Side-chain replacements in a nanobody against a tetratricopeptide repeat protein

An aspartate on a helix of the target, with an arginine one turn away and nonpolar side chains nearby, marks the site considered here. The target is a tetratricopeptide repeat protein from Myxococcota, possibly a single domain of it, and the binder is a nanobody of 119 residues. Nothing is measured in the laboratory: the structures are predictions, and each effect is judged from the computed interface.

Target sequence: MGIRAATCACLLIGVSLATTSQAQGTAKQDKPAKADSGAVKKDPDGLKGISPFWEAVNRGNSAYIARDYDKAITEFREAITKEPQNALGHYRMAEAQRAKGDLPAAEASLTDALRYAGNNPPLRAKIQFLMADLKEREKAYDDAIAKWTDYEGAAAKPESKAYAETAPERKKRIETWKQLVKDYGAVKARIAKRLAEDDKK

Starting nanobody: EVQLLESGGGLVQPGGSLRLSCAASGRTLSNFFLAWFRQAPGKERELVSEIFVSGIAIYADSVKGRFTISRDNSKNTLYLQMNSLKPEDTAVYYCNAELTTGYYTLDYWGQGTLVTVSS

The two are predicted to dock like this:
Amino acid sequence: MGIRAATCACLLIGVSLATTSQAQGTAKQDKPAKADSGAVKKDPDGLKGISPFWEAVNRGNSAYIARDYDKAITEFREAITKEPQNALGHYRMAEAQRAKGDLPAAEASLTDALRYAGNNPPLRAKIQFLMADLKEREKAYDDAIAKWTDYEGAAAKPESKAYAETAPERKKRIETWKQLVKDYGAVKARIAKRLAEDDKK
Amino acid sequence: EVQLLESGGGLVQPGGSLRLSCAASGRTLSNFFLAWFRQAPGKERELVSEIFVSGIAIYADSVKGRFTISRDNSKNTLYLQMNSLKPEDTAVYYCNAELTTGYYTLDYWGQGTLVTVSS
């Protein structure tokens, strides 16, 4: 929406005003006496002390590795507060919520992540993969098929670096399972009917 | 379709409180991004607060600590609790609901409810 897009730009500026409170904090930070080389090599997943967002993501990642999922969620929530429009924070929180077994929370966080993943094809594919996988785990199979179709579209882009063939494989697995359940139900019904007839004797 | 209906506006003295509600009909809002905007006379519409599907809330600096956004998915309703109201909070408040599937966005607005803060 134009207001949403302009408001997202203004909201990004407004969220950047919350980020600007962070930037104001950065402006109030002590100035390093001298840059060592003027070149700083950054690991986007491992940066510390340069961005409050990345500091929180790093703490969350460390907690996740330690299997402290409550702490991981807390830290990823802090990251989201610093950069609400950054899909990574939402996605990492979803991963931690899934690992904790809170599937509804994970789905909510993935919905939030997807909103902001348009400029990051690899992350978008990861988000949609997990959305589909969660529906499958919940046995919401019609929804899972729809989500695997969404994933297939995202994964088809070379930039995603994703394997699109997972989608038809998972959809076929779902279809096979539904047929097995149908066949088992028919067998169970025949056995129950035979037992009822025998009892009449 | 989705229809949004705001309520809870009115006249209140500085320092007072109001609770705005936005009831939705037509669809459940559980997967929507929900927000409150406001527009004061002669000013542009501005974001007041937004609540993500995850439940994380963000606030404009001018209302942080005084306003609380919340949603009740069982009642299909968005709320804004406004405390410590100031004359500069006087505005028409609008409910907004956005649904995105990653490639398209559906966007719905209420008609607004007037909040007047004056002595």
């Amino acid at each position: 929406m134009g207001i949403r897009a302009a408001t997202c730009a203004c909201l990004l500026i407004g969220v950047s005003l919350a980020t600007t409170s962070q930037a104001q904090g950065t402006a109030k930070q002590d100035k390093p006496a001298k840059a060592d080389s003027g070149a700083v090599k950054k690991d986007p997943d491992g940066l510390k002390g340069i961005s409050p967002f990345w500091e929180a993501v790093n703490r969350g990642n460390s907690a996740y590795i330690a299997r402290d999922y409550d702490k991981a969620i807390t830290e990823f929530r802090e990251a989201i507060t610093k950069e609400p429009q950054n899909a990574l924070g939402h996605y990492r929180m979803a991963e931690a919520q899934r690992a904790k077994g809170d599937l509804p929370a994970a789905e909510a966080s993935l919905t939030d992540a997807l909103r902001y993943a348009g400029n990051n094809p690899p992350l978008r594919a990861k988000i949609q993969f997990l959305m589909a996988d969660l529906k499958e785990r919940e046995k919401a199979y019609d929804d899972a098929i729809a989500k695997w179709t969404d994933y297939e579209g995202a994964a088809a882009k070379p930039e995603s670096k994703a394997y699109a063939e997972t989608a038809p494989e998972r959809k076929k697995r779902i279809e096979t399972w539904k047929q097995l359940v149908k066949d088992y139900g028919a067998v169970k019904a025949r056995i129950a009917k035979r037992l009822a007839e025998d009892d009449k004797k | 379709e989705v229809q949004l209906l705001e309520s809870g506006g009115g006249l209140v003295q500085p320092g007072g409180s109001l609770r705005l509600s936005c009831a939705a009909s037509g669809r459940t809002l559980s997967n929507f991004f929900l927000a409150w905007f406001r527009q004061a006379p002669g000013k542009e519409r501005e974001l007041v607060s937004e609540i993500f599907v995850s439940g994380i809330a963000i606030y404009a600096d001018s209302v942080k600590g005084r306003f609380t956004i919340s949603r009740d998915n069982s009642k299909n309703t968005l709320y804004l609790q406004m405390n410590s109201l100031k004359p500069e909070d006087t505005a028409v408040y609008y409910c907004n609901a956005e649904l995105t599937t990653g490639y398209y966005t559906l966007d719905y607005w209420g008609q607004g409810t007037l909040v007047t803060v004056s002595s």

Numbering runs sequentially along each chain and follows no antibody scheme. Initially, the binder's CDR2 meets the target's Asp112 through Phe52, Val53 and Ser54, while Ile56 and Ile58 rest on neighboring surface. The target's Arg115 forms salt bridges with the binder's Glu50 and Glu98 and lies against Phe33 and Thr100. Further along CDR3, Gly102 and Tyr103 reach the target's Arg124. Each variant is built on, and compared with, the working design, meaning the best so far.

(1) T100S, in CDR3, is predicted to improve binding and enters the working design. Serine lacks threonine's methyl group but still lies against the target's Arg115. The pose shifts, bringing the binder's Tyr103 onto the target's Gly118 and costing Gly102 its backbone hydrogen bond to Arg124. This exchange does not clearly explain the gain.

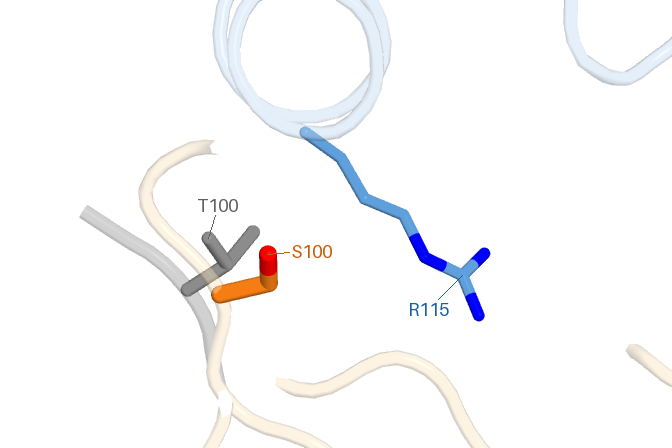
T100S beside the target's Arg115, with the old side chain in gray, the new one in orange and target residues in blue. These views use one predicted model apiece and draw its polar contacts as dashes; the text counts only contacts that most of the models share.

(2) With S54N/E98L, predicted binding is much weaker. Ser54 in CDR2 had hydrogen-bonded to the target's Asp112 through both backbone and hydroxyl, and Glu98 in CDR3 had paired with Arg115. No reliable pose emerges. Asparagine may be too large for the serine's place, but the loss of the glutamate's charge is not tested separately.

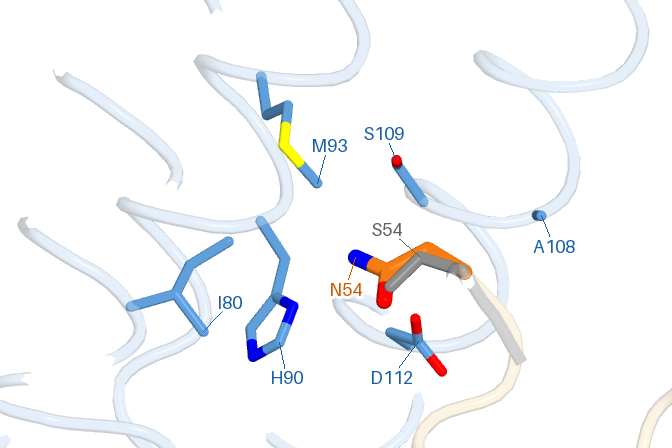
S54N among the target's Met93, Ala108, Ser109 and Asp112.

(3) I56E/Y104Q is strongly disfavored by the calculation. Ile56 in CDR2 had covered the target's Arg77, Ile80 and Met93, a largely nonpolar patch that probably accommodates a carboxylate poorly. The binder adopts a different pose, in which Glu56 forms a salt bridge with the target's Lys147. Position 104 in CDR3 has no lasting contact before or after.

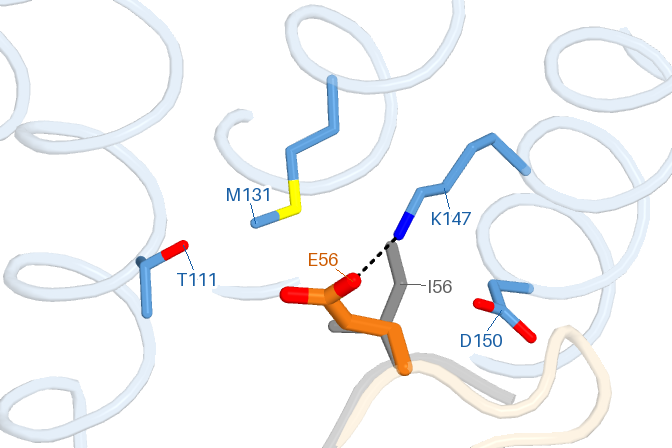
I56E with the target's Thr111, Met131, Lys147 and Asp150.

(4) For F52Q/T105W, predicted binding is greatly reduced. The ring of Phe52 had rested on the target's Pro84, His90, Asp112 and Tyr116, whereas Thr105 in CDR3 had no regular partner. The complex can no longer be modelled with confidence. Exchanging a broad aromatic surface for a flexible amide is the likelier cause, although the tryptophan could contribute.

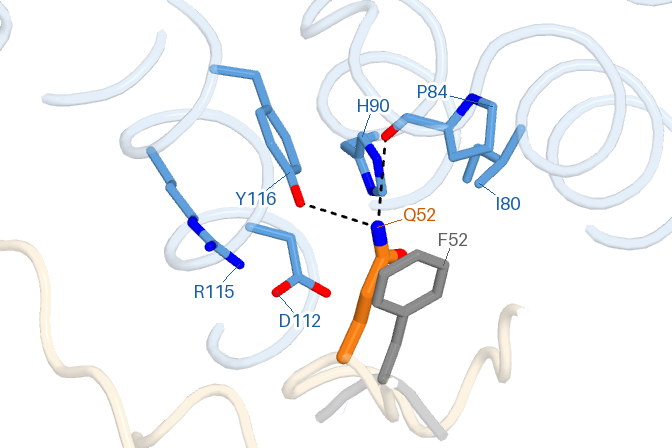
F52Q near the target's Pro84, His90, Asp112 and Tyr116.

(5) G102A is predicted to impair binding. This CDR3 glycine had only grazed the target, and alanine makes a backbone hydrogen bond to its Arg124. As the pose shifts, however, the binder's Thr101 loses its own bond to that arginine, and Tyr103 leaves the target's Gly118 and Arg124 for Asp150. Ser54 also gains contact with Ala108, but the new interactions apparently fail to repay the losses.

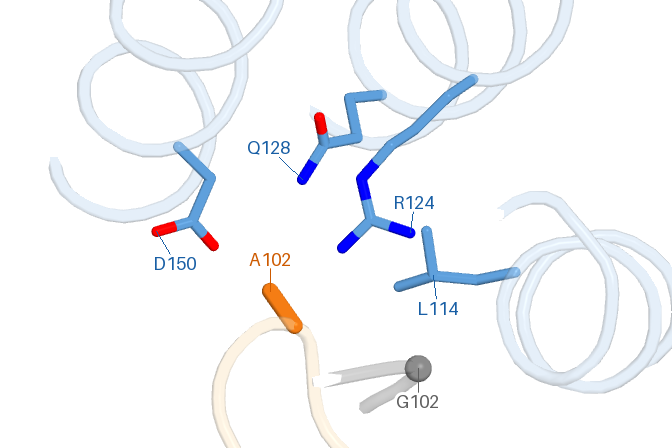
G102A with the target's Leu114, Arg124, Gln128 and Asp150.

(6) F33I/L99R/G102A is favored by the calculation and becomes the working design. In CDR1, Phe33 had touched the target's Thr111, Asp112 and Arg115; the smaller isoleucine touches only Arg115. Position 99 in CDR3 still has no steady partner, while Ala102 bonds to Arg124 through its backbone and lies against Asp150. The pose is different. Since G102A alone is disfavored, the gain seems to depend on one or both accompanying replacements.

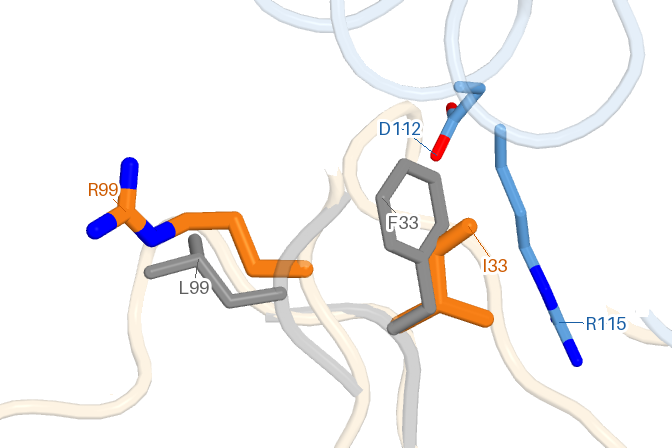
F33I and L99R with the target's Asp112 and Arg115.

(7) Predicted binding is sharply reduced by E50F/V53P. In the working design, Glu50 hydrogen-bonds to the target's Tyr116, and Val53 covers Ala108, Thr111 and Asp112, with a backbone hydrogen bond to the last. Proline has no amide hydrogen to donate, and phenylalanine cannot reproduce the glutamate's bond. Either change in CDR2 could explain the absence of a dependable pose.

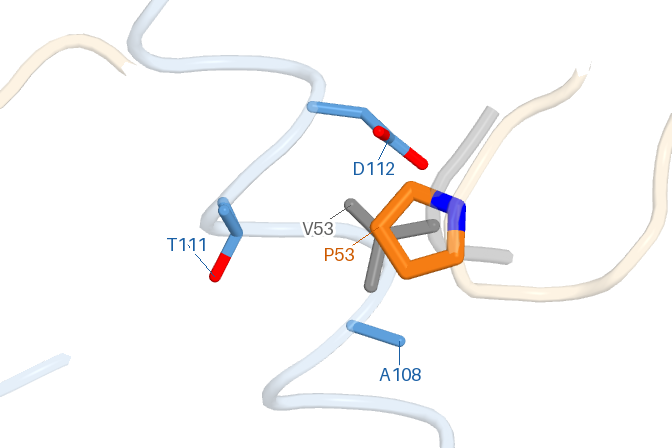
V53P beside the target's Ala108, Thr111 and Asp112.

(8) I33Y/F52L/Y108N is predicted to impair binding severely. Tyr33 keeps the contact with the target's Arg115 and adds hydrogen bonds to Asp112 and the Thr111 backbone. Leu52, however, retains only Asp112 from the broad surface beneath the phenylalanine, and the shifted pose draws Ile56 away from Arg77 and Met93. Position 108 in the binder's CDR3 remains uninvolved. The lost CDR2 packing plausibly outweighs the added polar bonds.

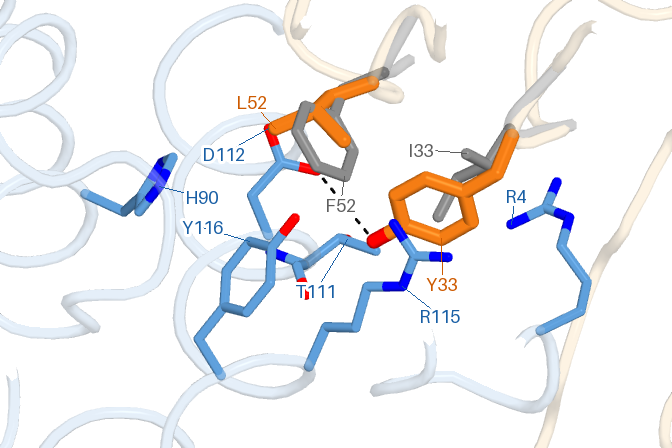
F52L and I33Y with the target's His90, Thr111, Asp112, Arg115 and Tyr116.

(9) The calculation heavily disfavors V53I/S54V/D107Y. Both CDR2 replacements add bulk where the binder's backbone approaches the target's Asp112, and valine removes the hydroxyl that also bonded to it. Asp107 in CDR3 had no consistent contact. With no trustworthy pose to inspect, crowding around the target's aspartate remains a conjecture.

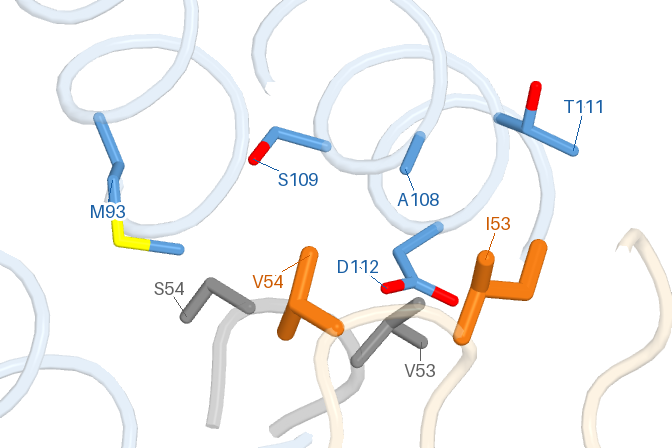
S54V and V53I near the target's Ala108, Ser109, Thr111 and Asp112.

(10) With I33F/Y103G, predicted binding is far weaker. The restored Phe33 again reaches the target's Thr111 and Asp112 as well as Arg115. Glycine at 103 gives up the tyrosine's hydrogen bond to Asp150 and may loosen CDR3. The pose shifts, and the binder's Glu98 gains a salt bridge to the target's Lys31. Either the returning ring or the more flexible loop could be responsible.

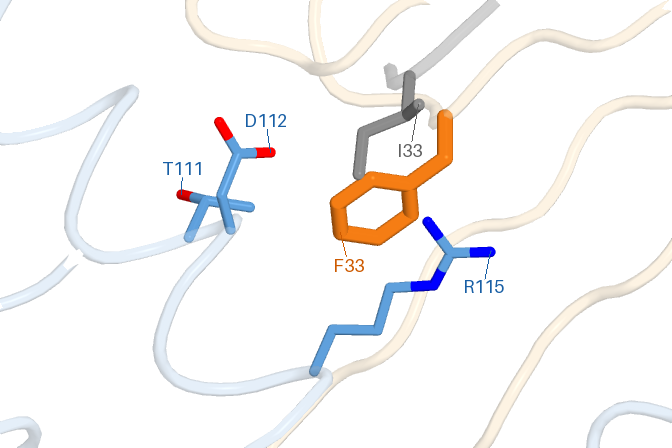
I33F against the target's Thr111, Asp112 and Arg115.

(11) V53K/I56E produces a large reduction in predicted binding. Two hydrophobic CDR2 residues become charged, one formerly over the target's Ala108, Thr111 and Asp112, the other over Arg77, Ile80 and Met93. The model finds no convincing pose. Although the aspartate and arginine offer opposite charges, both spots seem better served by nonpolar packing.

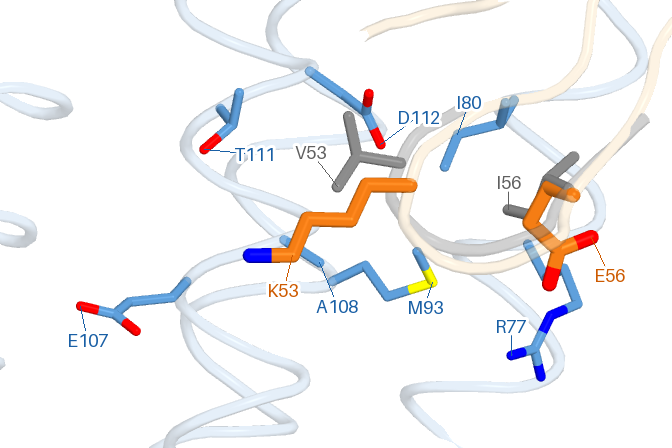
V53K and I56E with the target's Arg77, Ile80, Met93, Ala108, Thr111 and Asp112.

(12) Predicted binding is improved by E98V/S100T, and both replacements are carried forward. With a shift in pose, Val98 lies against the target's Arg115 where glutamate had formed a salt bridge. Thr100, like the serine before it, touches Leu114 and Arg115. The arginine may be well suited to nonpolar cover along its side chain, though neither replacement is isolated. The return of threonine suggests that the preference at 100 depends on its surroundings.

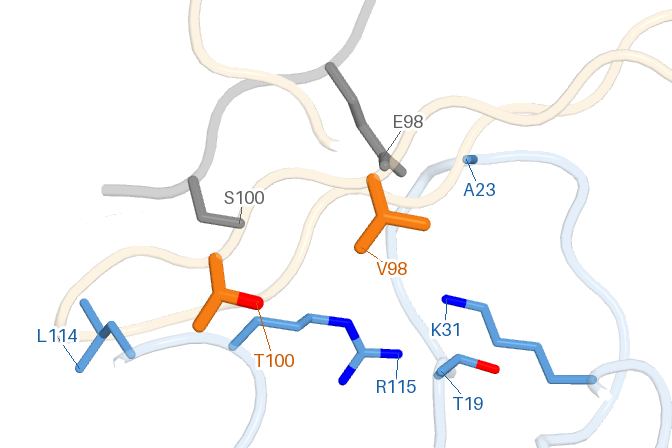
S100T and E98V with the target's Lys31, Leu114 and Arg115.

(13) S54R/D107L is predicted to impair binding greatly. Arg54 keeps the backbone hydrogen bond to the target's Asp112 but loses the one made by serine's hydroxyl. In a shifted pose it extends over Ala105 and Ala108 and approaches Arg77, whose like charge probably repels it. The binder's position 107 stays out of steady contact.

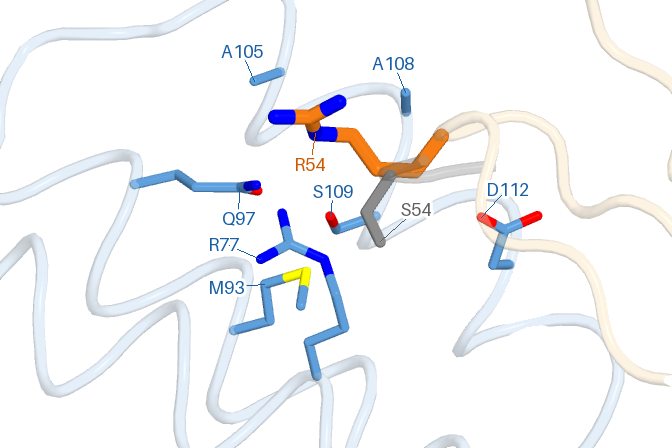
S54R among the target's Arg77, Ala105, Ala108 and Asp112.

(14) For S54G, predicted binding is weaker. The backbone hydrogen bond to the target's Asp112 survives a shift in pose, but the side-chain bond is gone. Because this replacement stands alone and adds no bulk, it suggests that the hydroxyl itself is useful, though glycine's flexibility may also matter.

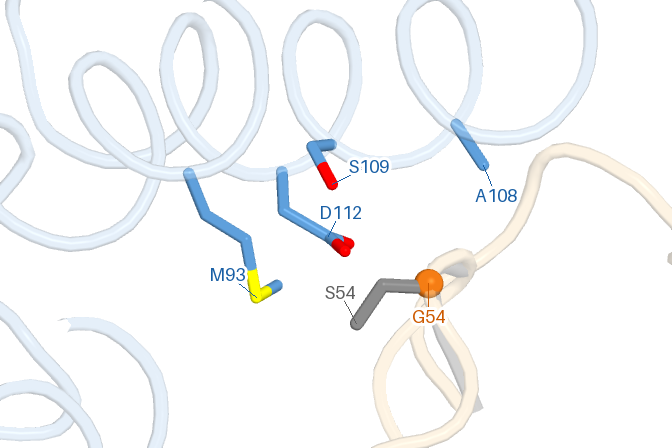
S54G beside the target's Met93, Ala108, Ser109 and Asp112.

(15) I56V/Y103S leaves predicted binding essentially unchanged and is not adopted. Val56 still covers the target's Arg77 and Ile80 but no longer reaches Met93. Ser103 loses both the tyrosine's packing and its hydrogen bond with Asp150. These contacts appear dispensable, so the lost Asp150 bond alone is unlikely to explain variant 10.

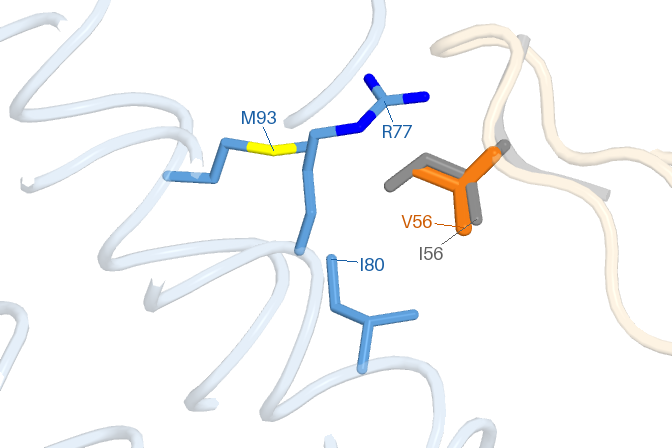
I56V with the target's Arg77, Ile80 and Met93.

(16) Predicted binding is much reduced with I33R/F52Y/Y103F. Arg33 places a positive charge near the target's Arg115, where isoleucine had packed. Tyr52 keeps most of the ring's contacts, losing Ile80 but adding hydrogen bonds to Tyr116 and the Pro84 backbone. Phe103 only brushes Asp150, and the pose shifts. Repulsion between the arginines is a plausible cause, but the tyrosine is not cleared.

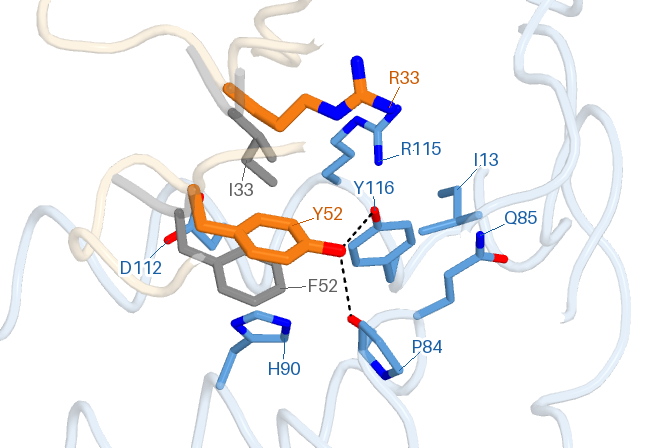
F52Y and I33R with the target's Pro84, His90, Asp112, Arg115 and Tyr116.

(17) V53R/D107Y is disfavored by the calculation. Arg53 retains valine's backbone bond to the target's Asp112 and its contacts with Ala108 and Thr111, adding a hydrogen bond to the threonine. It no longer packs against Asp112, however, and in the shifted pose the binder's Phe52 leaves the target's Ile80. Tyr107, previously an aspartate without a partner, just grazes Arg115. The longer side chain at 53 may unsettle the seating of CDR2.

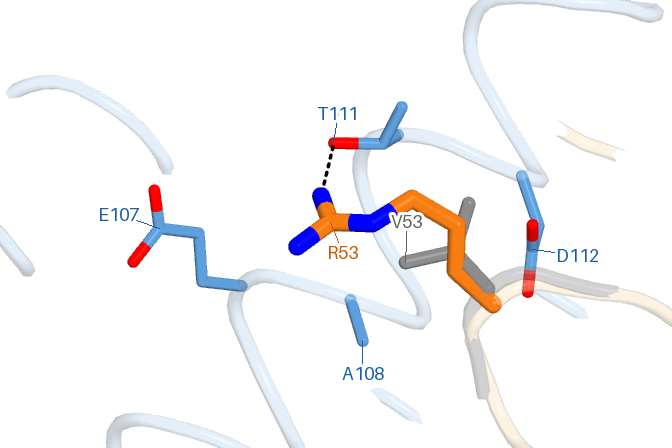
V53R near the target's Glu107, Ala108, Thr111 and Asp112.

The best design overall is variant 12, which differs from the start by F33I/E98V/L99R/G102A. Its predicted binding is far stronger, and its interface is modelled with confidence.

Final nanobody: EVQLLESGGGLVQPGGSLRLSCAASGRTLSNFILAWFRQAPGKERELVSEIFVSGIAIYADSVKGRFTISRDNSKNTLYLQMNSLKPEDTAVYYCNAVRTTAYYTLDYWGQGTLVTVSS

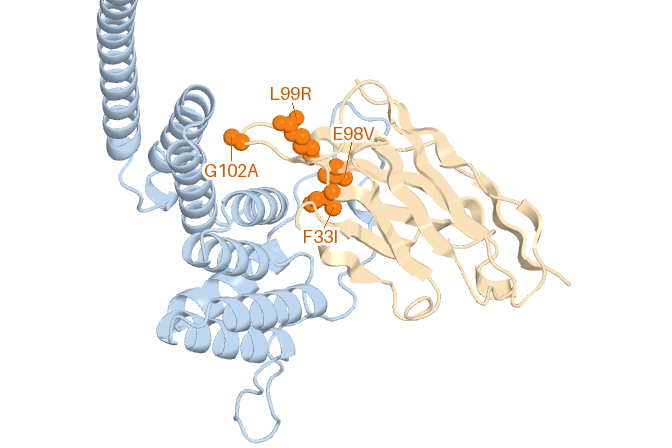
The final complex, with the target in pale blue, the binder in pale orange and side chains that differ from the start as orange spheres.

The predictions favor a binder that meets the target's Asp112 with the backbone of positions 53 and 54, carrying a compact hydrophobic residue at 53 and serine at 54. Around this center they favor phenylalanine at 52, over the target's Pro84, His90 and Tyr116, and isoleucine or valine at 56, over Arg77 and Ile80. Ile58 also rests on Pro84 but is never varied. The target's Arg115 is best covered, among these designs, by modest uncharged side chains, namely Ile33, Val98 and Thr100, and needs no salt bridge from position 98. Ala102 reaches the target's Arg124 and Asp150 but is favored only in combination, while the tyrosine at 103 appears replaceable by serine.

The calculations argue against bulk or hydroxyl loss at 54, charge at 53 or 56, loss of the ring at 52, and aromatic or positive residues at 33. Most of these cautions rest on combined replacements, and only the preference for serine over glycine at 54 is isolated.